# Side chains at the interface of a minibinder and an IrrE-like protein

The target was the IrrE N-terminal-like domain-containing protein from Bacillaceae.

Target sequence: MNFPQYTTTALEDWVTNWYLNRNFHYPNELILPKIAMHYEIFVKYKPFASHYTRFGRYKEIVLNSTLDKATQREQFFHELCHAVRHVGKQTMLLDAFRELQERDANHFTLYAALPHHMIMNYDFNESELIERWAHDFGVSYELCEERLIKIIRLSGCTK

Starting binder sequence: QSFQEFLEEMRADVASVKTPEEARLELAQAKEDLEDSKAYKAEVEKEEPNNKDMAEDAEMKITKASTLINLLEERIVKLAAQAQ

Computed backbone of the complex, before any changes:
């Protein structure tokens, strides 16, 4: 019937504004090459681990072609976060700092794959909410469940 | 992706560099990209020794970084001549 009020984070708000300023309003508009094009990042598919790489101004995200579409999509947002939010060489960072960047990438993935302004249009109490999110946004049930649990915590709502 | 497509994109990127100072900064970055590519190849050889596709990708990254360095060195010469 409704969607709970919860305190969004600064990162969540940044992602929402980024999408709104570029007219991304509905789940079917989250087309990975189109999102990447705003950063001049090419998307390629290869049969090995997903990663981001650059050669000067040439930038690409390689997605593992052997994975299912939901996992590829989640890995895209993970690598995109590193590409656009994390400066410096990852292999030369201290382990603790690298772990902070990975946590940031995981949070970014939640917000970029399941944006606030899009998910707020769903009935939070619907018994098939997770299935509808996974279908409409093209992501795993696990990511949808993580998103939901965090929203519950931030709203004080008990389910 | 063909190497020719990479080369076309790199030539366009290098052509957008308008000053020798900017070109030297891009060259320094490209040299770091080469060192990263070499480190990546070493990691692939250690962690994925039987993955031929990954090994070929690692070699191609080194070739791409080396090519970019050559293009930027040429650009620096061209820009320096134009500044005279």
């Amino acid at each position: 019937m409704n969607f709970p009020q919860y305190t969004t984070t600064a990162l969540e708000d940044w992602v929402t504004n980024w999408y709104l300023n570029r007219n991304f309003h509905y789940p079917n508009e989250l087309i990975l090459p189109k999102i990447a094009m705003h950063y001049e990042i090419f998307v390629k598919y290869k049969p090995f681990a997903s990663h981001y790489t650059r050669f000067g101004r040439y930038k690409e995200i390689v997605l593992n072609s052997t994975l299912d579409k939901a996992t590829q999509r989640e890995q895209f947002f993970h690598e995109l976060c590193h590409a656009v939010r994390h400066v410096g060489k990852q292999t030369m960072l201290l382990d603790a700092f690298r772990e902070l960047q990975e946590r940031d990438a995981n949070h970014f993935t939640l917000y970029a794959a399941l944006p606030h302004h899009m998910i707020m249009n769903y009935d939070f109490n619907e018994s098939e909410l997770i299935e509808r999110w996974a279908h409409d946004f093209g992501v795993s049930y696990e990511l949808c469940e993580e998103r939901l649990i965090k929203i519950i915590r931030l709203s004080g709502c008990t389910k | 992706q063909s190497f020719q497509e990479f080369l076309e994109e790199m030539r366009a990127d290098v052509a957008s560099v308008k000053t020798p100072e900017e070109a030297r900064l891009e060259l320094a970055q490209a040299k770091e990209d080469l060192e990263d590519s070499k480190a990546y190849k070493a990691e692939v050889e250690k962690e994925e020794p039987n993955n031929k596709d990954m090994a070929e990708d690692a070699e191609m990254k080194i070739t791409k970084a080396s090519t970019l360095i050559n293009l930027l060195e040429e650009r620096i010469v061209k820009l320096a001549a134009q500044a005279q």

All structures and binding effects described here were inferred by computation, not measured.

## Helix 3 and its neighboring helices

The first mutant changed K to M at position 64, in helix 3 of the binder. For this variant, the predicted affinity declined relative to the parent, meaning the best design so far, here the starting sequence. K64 had rested against target F55, and with methionine the binder could not be placed reliably on the target. Methionine offered a similarly long side chain without the charged tip, which suggested that lysine supplied more than nonpolar contact. The parent was kept.

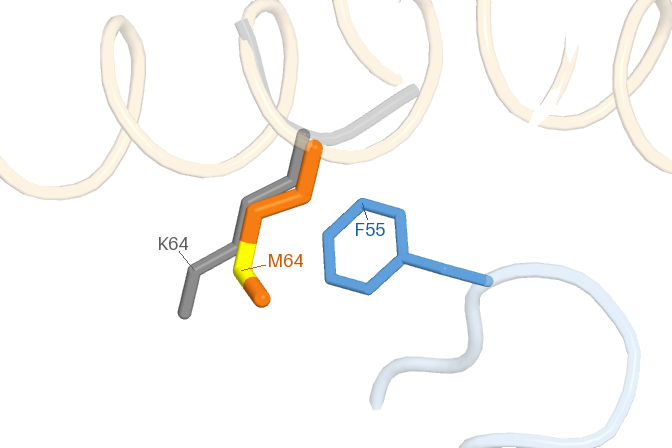
K to M at binder position 64, overlaid on the parent's pose near target F55, with the old side chain gray, the new one orange and the target blue. These views use one predicted model apiece and draw its polar contacts as dashes; the text goes by what most predictions agree on, which may be fewer bonds.

In the mutant with E to D at position 22, in helix 2, the predicted interaction was preserved. Neither side chain made a lasting contact with the target, so shortening the residue while keeping its charge probably disturbed little. The change was not carried forward.

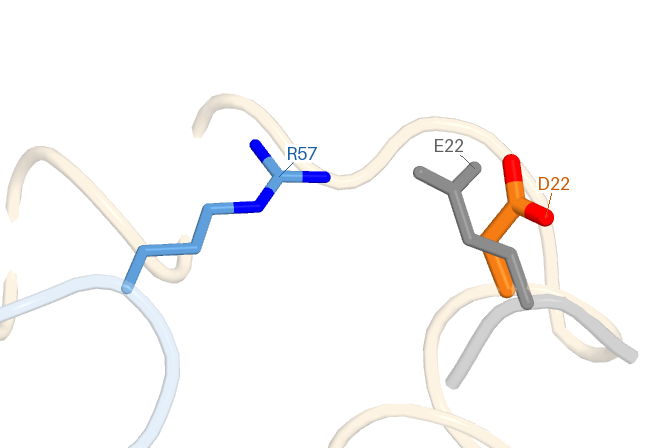
E to D at binder position 22, shown with target R57.

Upon changing M to K at position 10, in helix 1, the complex was predicted to form less readily. M10 had packed against target Y58, whereas the lysine mutant had no dependable docking arrangement. A charged group is costly to shield from water, and it may have been a poor substitute for methionine beside an aromatic ring. Methionine stayed.

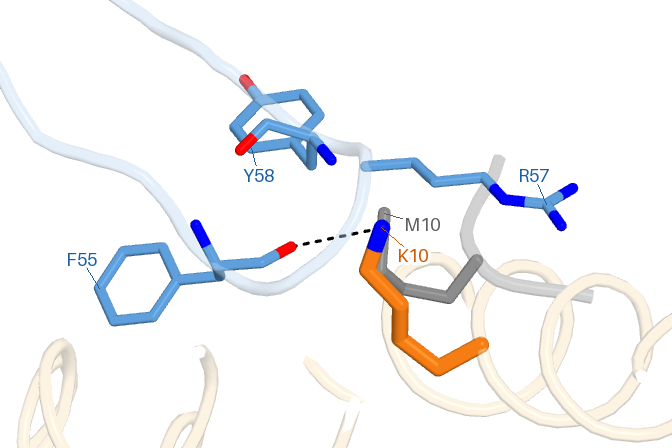
M to K at binder position 10, with target F55, R57 and Y58.

For D to V at position 53, in helix 3, the computed verdict was neutral. Valine lay against target P47 and F48 just as aspartate had, so this loop contact did not seem to require a negative charge. Elsewhere, binder K61 gained a salt bridge to target E60, with no evident net benefit. The parent remained the same.

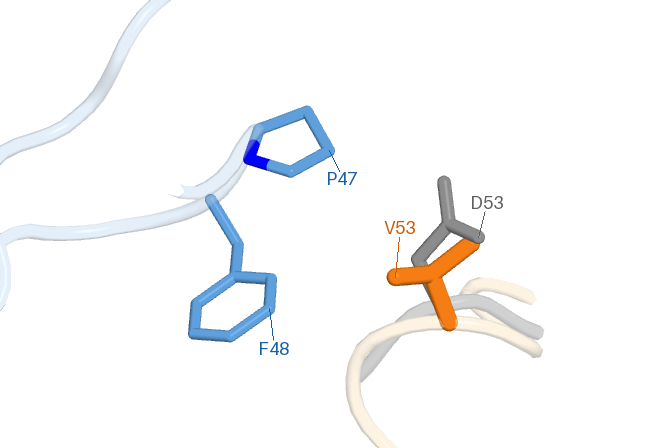
D to V at binder position 53, with target P47 and F48.

## Around target H51

The next mutant changed Y to A at position 40, in helix 2, and its predicted affinity declined. Y40 had only grazed target H51, yet the alanine mutant lacked a well-defined bound position. So small a contact did not readily explain the loss. One possibility was that a bulky residue here supported the binder's own helices. Alanine was not adopted.

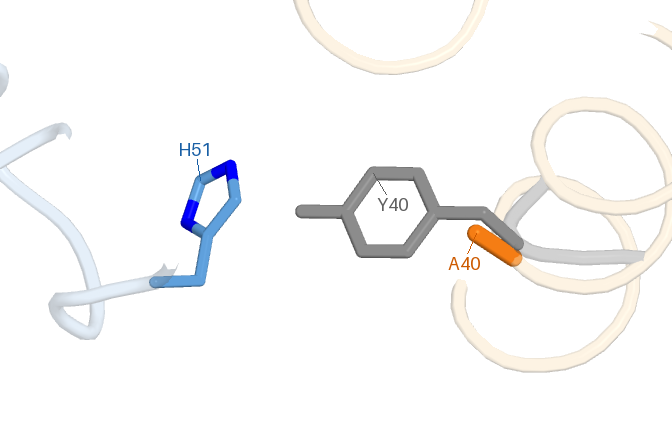
Y to A at binder position 40, overlaid on the parent's pose near target H51.

In the mutant with K to E at position 61, in helix 3, the modelled interaction was weakened. K61 had formed a hydrogen bond to target H51 and leaned on target F55, but no trustworthy complex emerged with glutamate. The shorter, negative side chain could not donate a hydrogen bond as lysine did, and it may also have been repelled by nearby target E60. The change was dropped.

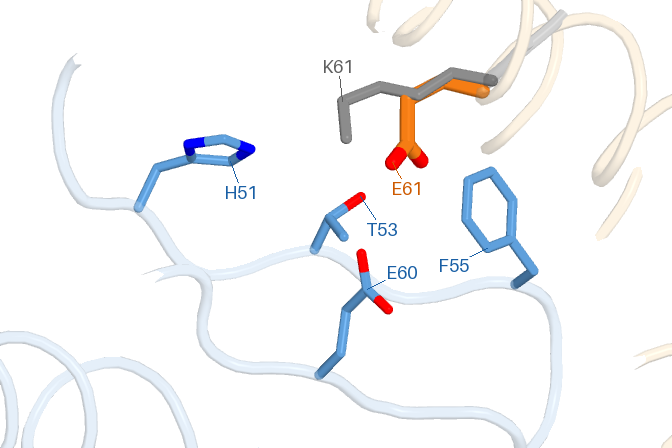
K to E at binder position 61, overlaid on the parent's pose with target H51, T53, F55 and E60.

Upon changing K to Y at position 61, the complex was expected to form less readily. Tyrosine could in principle both donate a hydrogen bond and pack against a ring, but the binder's placement became uncertain. Since a neutral replacement also fared poorly, charge repulsion could not be the whole explanation at this position. The flexible reach and positive tip of lysine were plausibly what both replacements lacked, and K61 was retained.

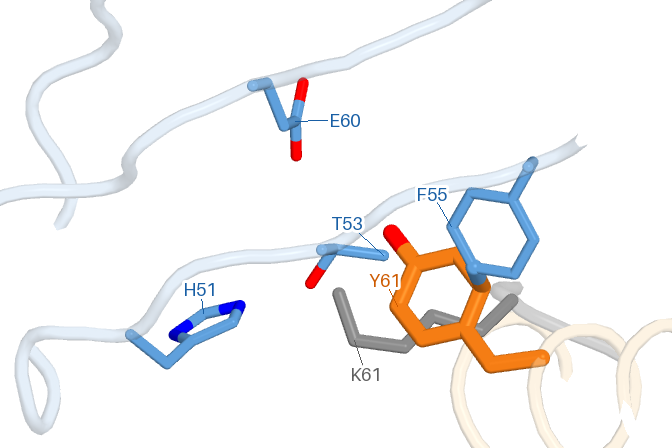
K to Y at binder position 61, with target H51, T53, F55 and E60.

## Target F55 and the adjoining loop

For D to E at position 13, in helix 1, the predicted effect on binding was neutral. D13 had packed against target R57. The longer glutamate kept that contact and added a hydrogen bond to the backbone of the same residue. Such a bond replaces bonds to water, which may be why it brought no clear advantage. The parent kept aspartate.

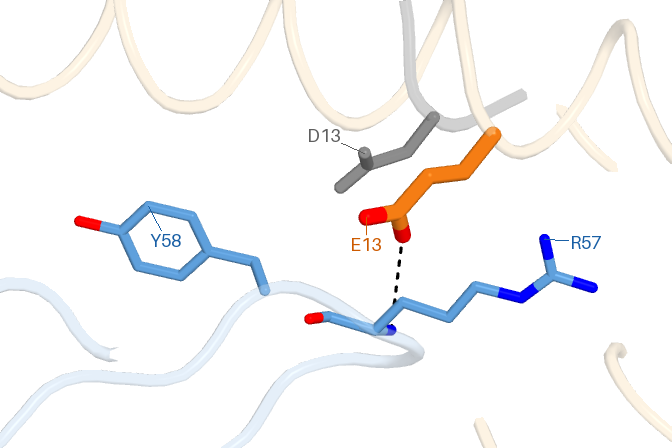
D to E at binder position 13, with target R57 and Y58.

A double mutant combined D to L at position 13 with K to M at position 61, and its computed affinity declined. In the parent, D13 had met target R57, while K61 had met target H51 and F55. The mutant gave no reliable structure for comparison. Both changes exchanged a charged side chain for a nonpolar one, and although the result agreed with the other replacements of K61, it could not be assigned to either change alone. Neither was kept.

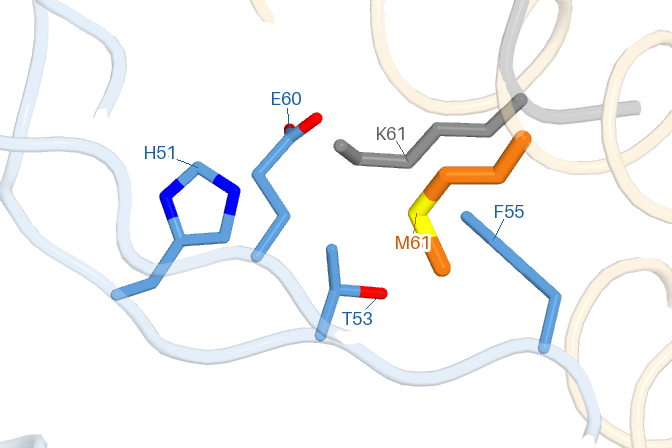
K to M at binder position 61, with target H51, T53, F55 and E60.

In the mutant with L to H at position 68, in helix 3, the predicted interaction was strengthened. Leucine had packed against target F55, whereas histidine only brushed target F55 and G56. Meanwhile, binder D13 gained a hydrogen bond to the backbone of target R57, and binder M10 lost its packing with target Y58. These contacts did not clearly account for the gain, though a more polar residue may have let the binder settle differently against the loop. This mutant became the parent.

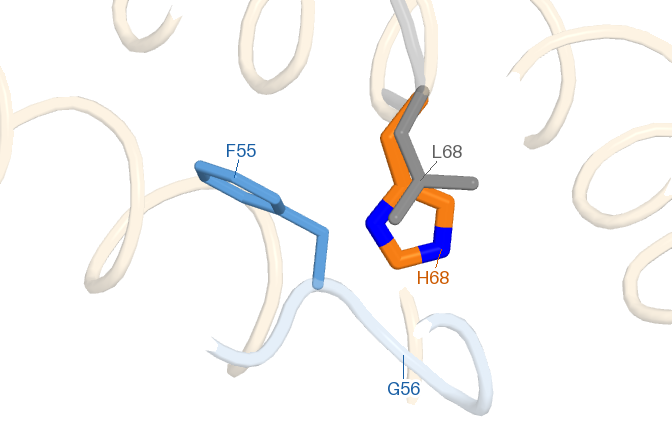
L to H at binder position 68, with target F55 and G56.

## The binder's N-terminal region and helix 2

Upon changing S to G at position 2 together with Y to L at position 40, the complex was predicted to form more readily. Position 2, in the binder's opening loop, made only glancing contact with target K44 before and after. At position 40, neither the parent's tyrosine nor the new leucine touched the target consistently, so the contacts left the gain unexplained. Glycine might have relaxed the terminus, or leucine might have suited helix 2 while keeping bulk that alanine lacked, but the effects could not be separated. Both changes joined H68 in the parent.

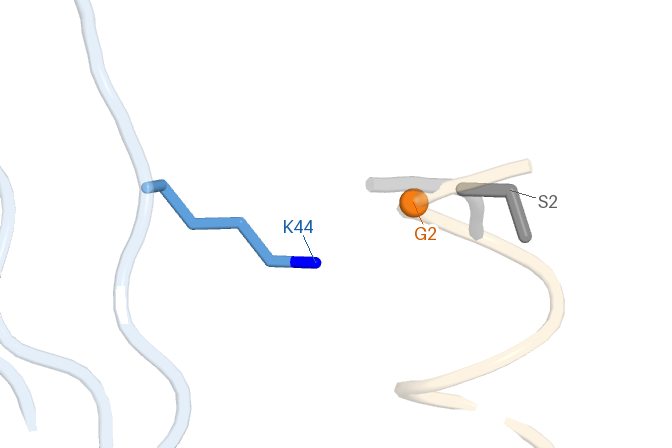
S to G at binder position 2, with target K44.

For E to R at position 9, in helix 1, the computed verdict was neutral. Arginine maintained the packing that glutamate had made with target F42 and Y58, and it added a salt bridge to target E40. That opposite charges performed alike suggested that packing mattered more here than the sign of the charge. Arginine was not carried forward.

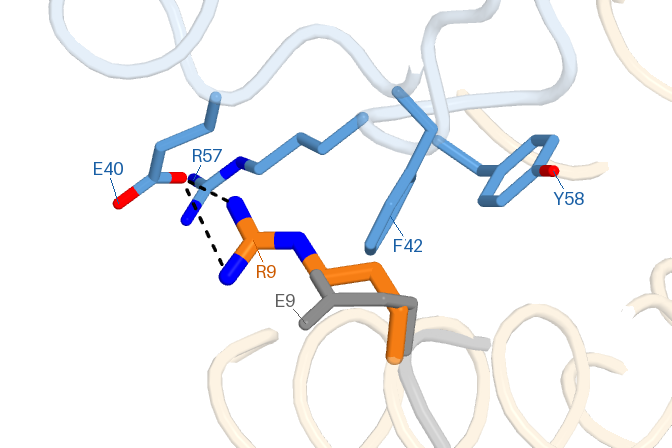
E to R at binder position 9, with target E40, F42, R57 and Y58.

For the mutant with E to F at position 9, the predicted affinity improved. Phenylalanine still met target F42 and Y58 and now also lay against target R57. Its broad nonpolar ring probably matched the two aromatic residues and the arginine side chain better than a flexible, charged residue did. The gain came even though binder D13 lost its hydrogen bond to the backbone of target R57, and binder D33 lost its packing against target F55. This mutant became the parent.

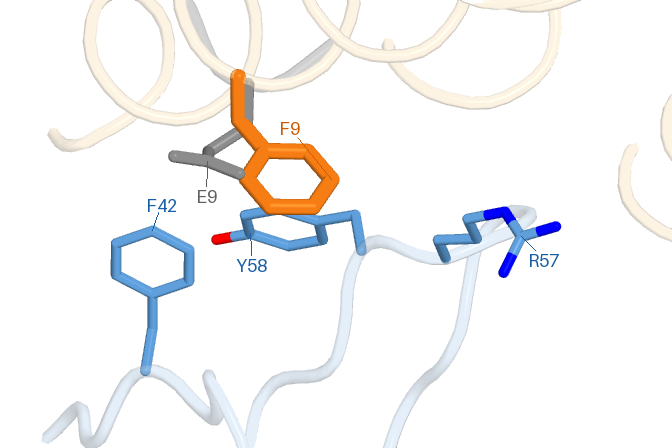
E to F at binder position 9, with target F42, R57 and Y58.

## Target K44, R54 and K89

Another double mutant paired E to L at position 5, in helix 1, with D to N at position 33, in helix 2. In this variant, the modelled interaction was weakened. Leucine preserved the contact of E5 with target F42 but could not make its salt bridge to target K44. D33 had formed salt bridges with target R54 and K89, whereas asparagine merely skimmed those residues and target F55 and G56. Lost charge pairing was a likely cause, although the share of each change was unknown. Both acidic residues stayed in the parent.

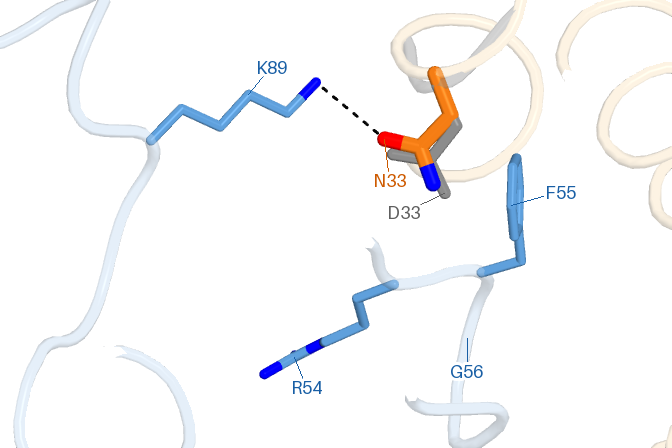
D to N at binder position 33, with target R54, F55, G56 and K89.

## Helix 1 and the target's aromatic residues

Upon changing F to G at position 9, the complex was predicted to form far less readily. The packing against target F42, R57 and Y58 disappeared, and glycine held no stable contact in its place. A new hydrogen bond from binder S16 to target R57 did not compensate. Glutamate, arginine and phenylalanine had all covered target F42 and Y58, so the absence of a side chain probably accounted for much of the loss. Glycine may also have loosened the helix. F9 was retained.

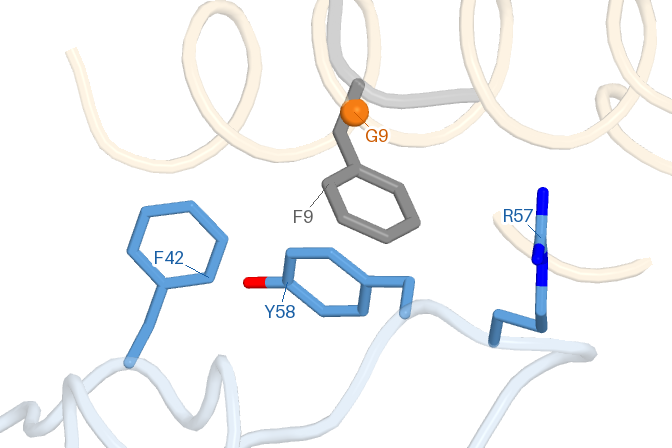
F to G at binder position 9, with target F42, R57 and Y58.

For F to I at position 6, the verdict was a large loss of predicted binding. F6 had spanned target F55 and Y58, but isoleucine reached only Y58, and binder E5 lost its salt bridge to target K44. Other contacts appeared without rescuing the mutant: binder M10 packed against target Y58, binder D33 packed against target F55, and binder D13 formed a hydrogen bond to the backbone of target R57. Since isoleucine is also hydrophobic, the reach and flat shape of the ring seemed to be what counted. The parent was kept.

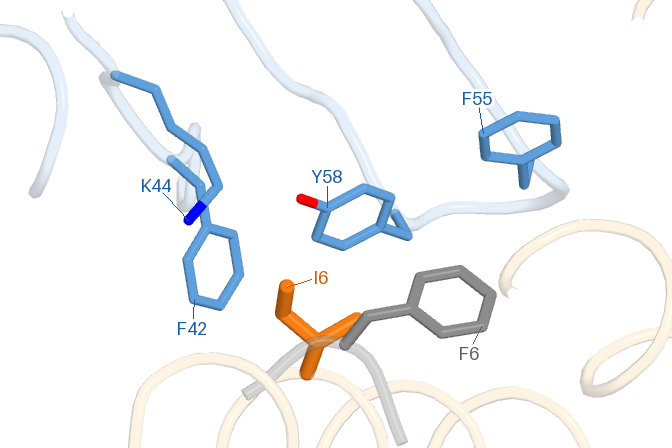
F to I at binder position 6, with target F42, K44, F55 and Y58.

## The interface as a whole

The best design carried S to G at position 2, E to F at position 9, Y to L at position 40 and L to H at position 68. Its predicted binding was far better than that of the starting design, and its interface was modelled with confidence.

Final binder sequence: QGFQEFLEFMRADVASVKTPEEARLELAQAKEDLEDSKALKAEVEKEEPNNKDMAEDAEMKITKASTHINLLEERIVKLAAQAQ

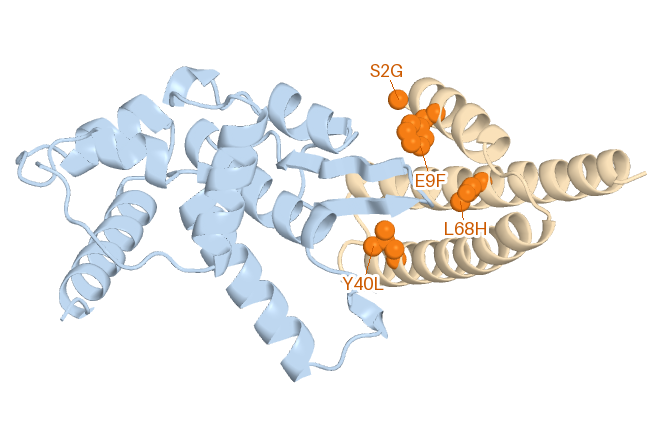
The final complex, with the target pale blue, the binder pale orange and the side chains that differ from the start shown as orange spheres.

The predictions favored a binder that covered the aromatic residues F42, F55 and Y58 on the target's strands. On binder helix 1, this meant phenylalanine at positions 6 and 9, together with methionine at position 10, which lay against target F55 in the final model. On helix 3, lysines were favored at positions 61 and 64. Both packed against target F55, as did binder A65, while K61 formed a hydrogen bond to target H51 and K64 paired with target E60.

Around this center, acidic binder residues met basic target residues: E5 with K44, D13 with R57, D33 with R54 and K89, D36 with K89, and D57 with K46. The predictions supported keeping E5 and D33, at least as a pair, while D36 and D57 were never varied. Binder D53, M54 and D57 covered the target loop at F48, where position 53 also accepted valine. At the margins of the binder, histidine was preferred to leucine at position 68, and G2 and L40 were favored together.

The changes most disfavored by the predictions were glycine at position 9 and isoleucine at position 6. They also argued against replacing K61 or K64, putting lysine at position 10, or trimming position 40 to alanine. An added hydrogen bond or salt bridge was not enough by itself to improve predicted binding. What the predictions favored was aromatic packing across the target's strands, with the surrounding charge pairs left intact.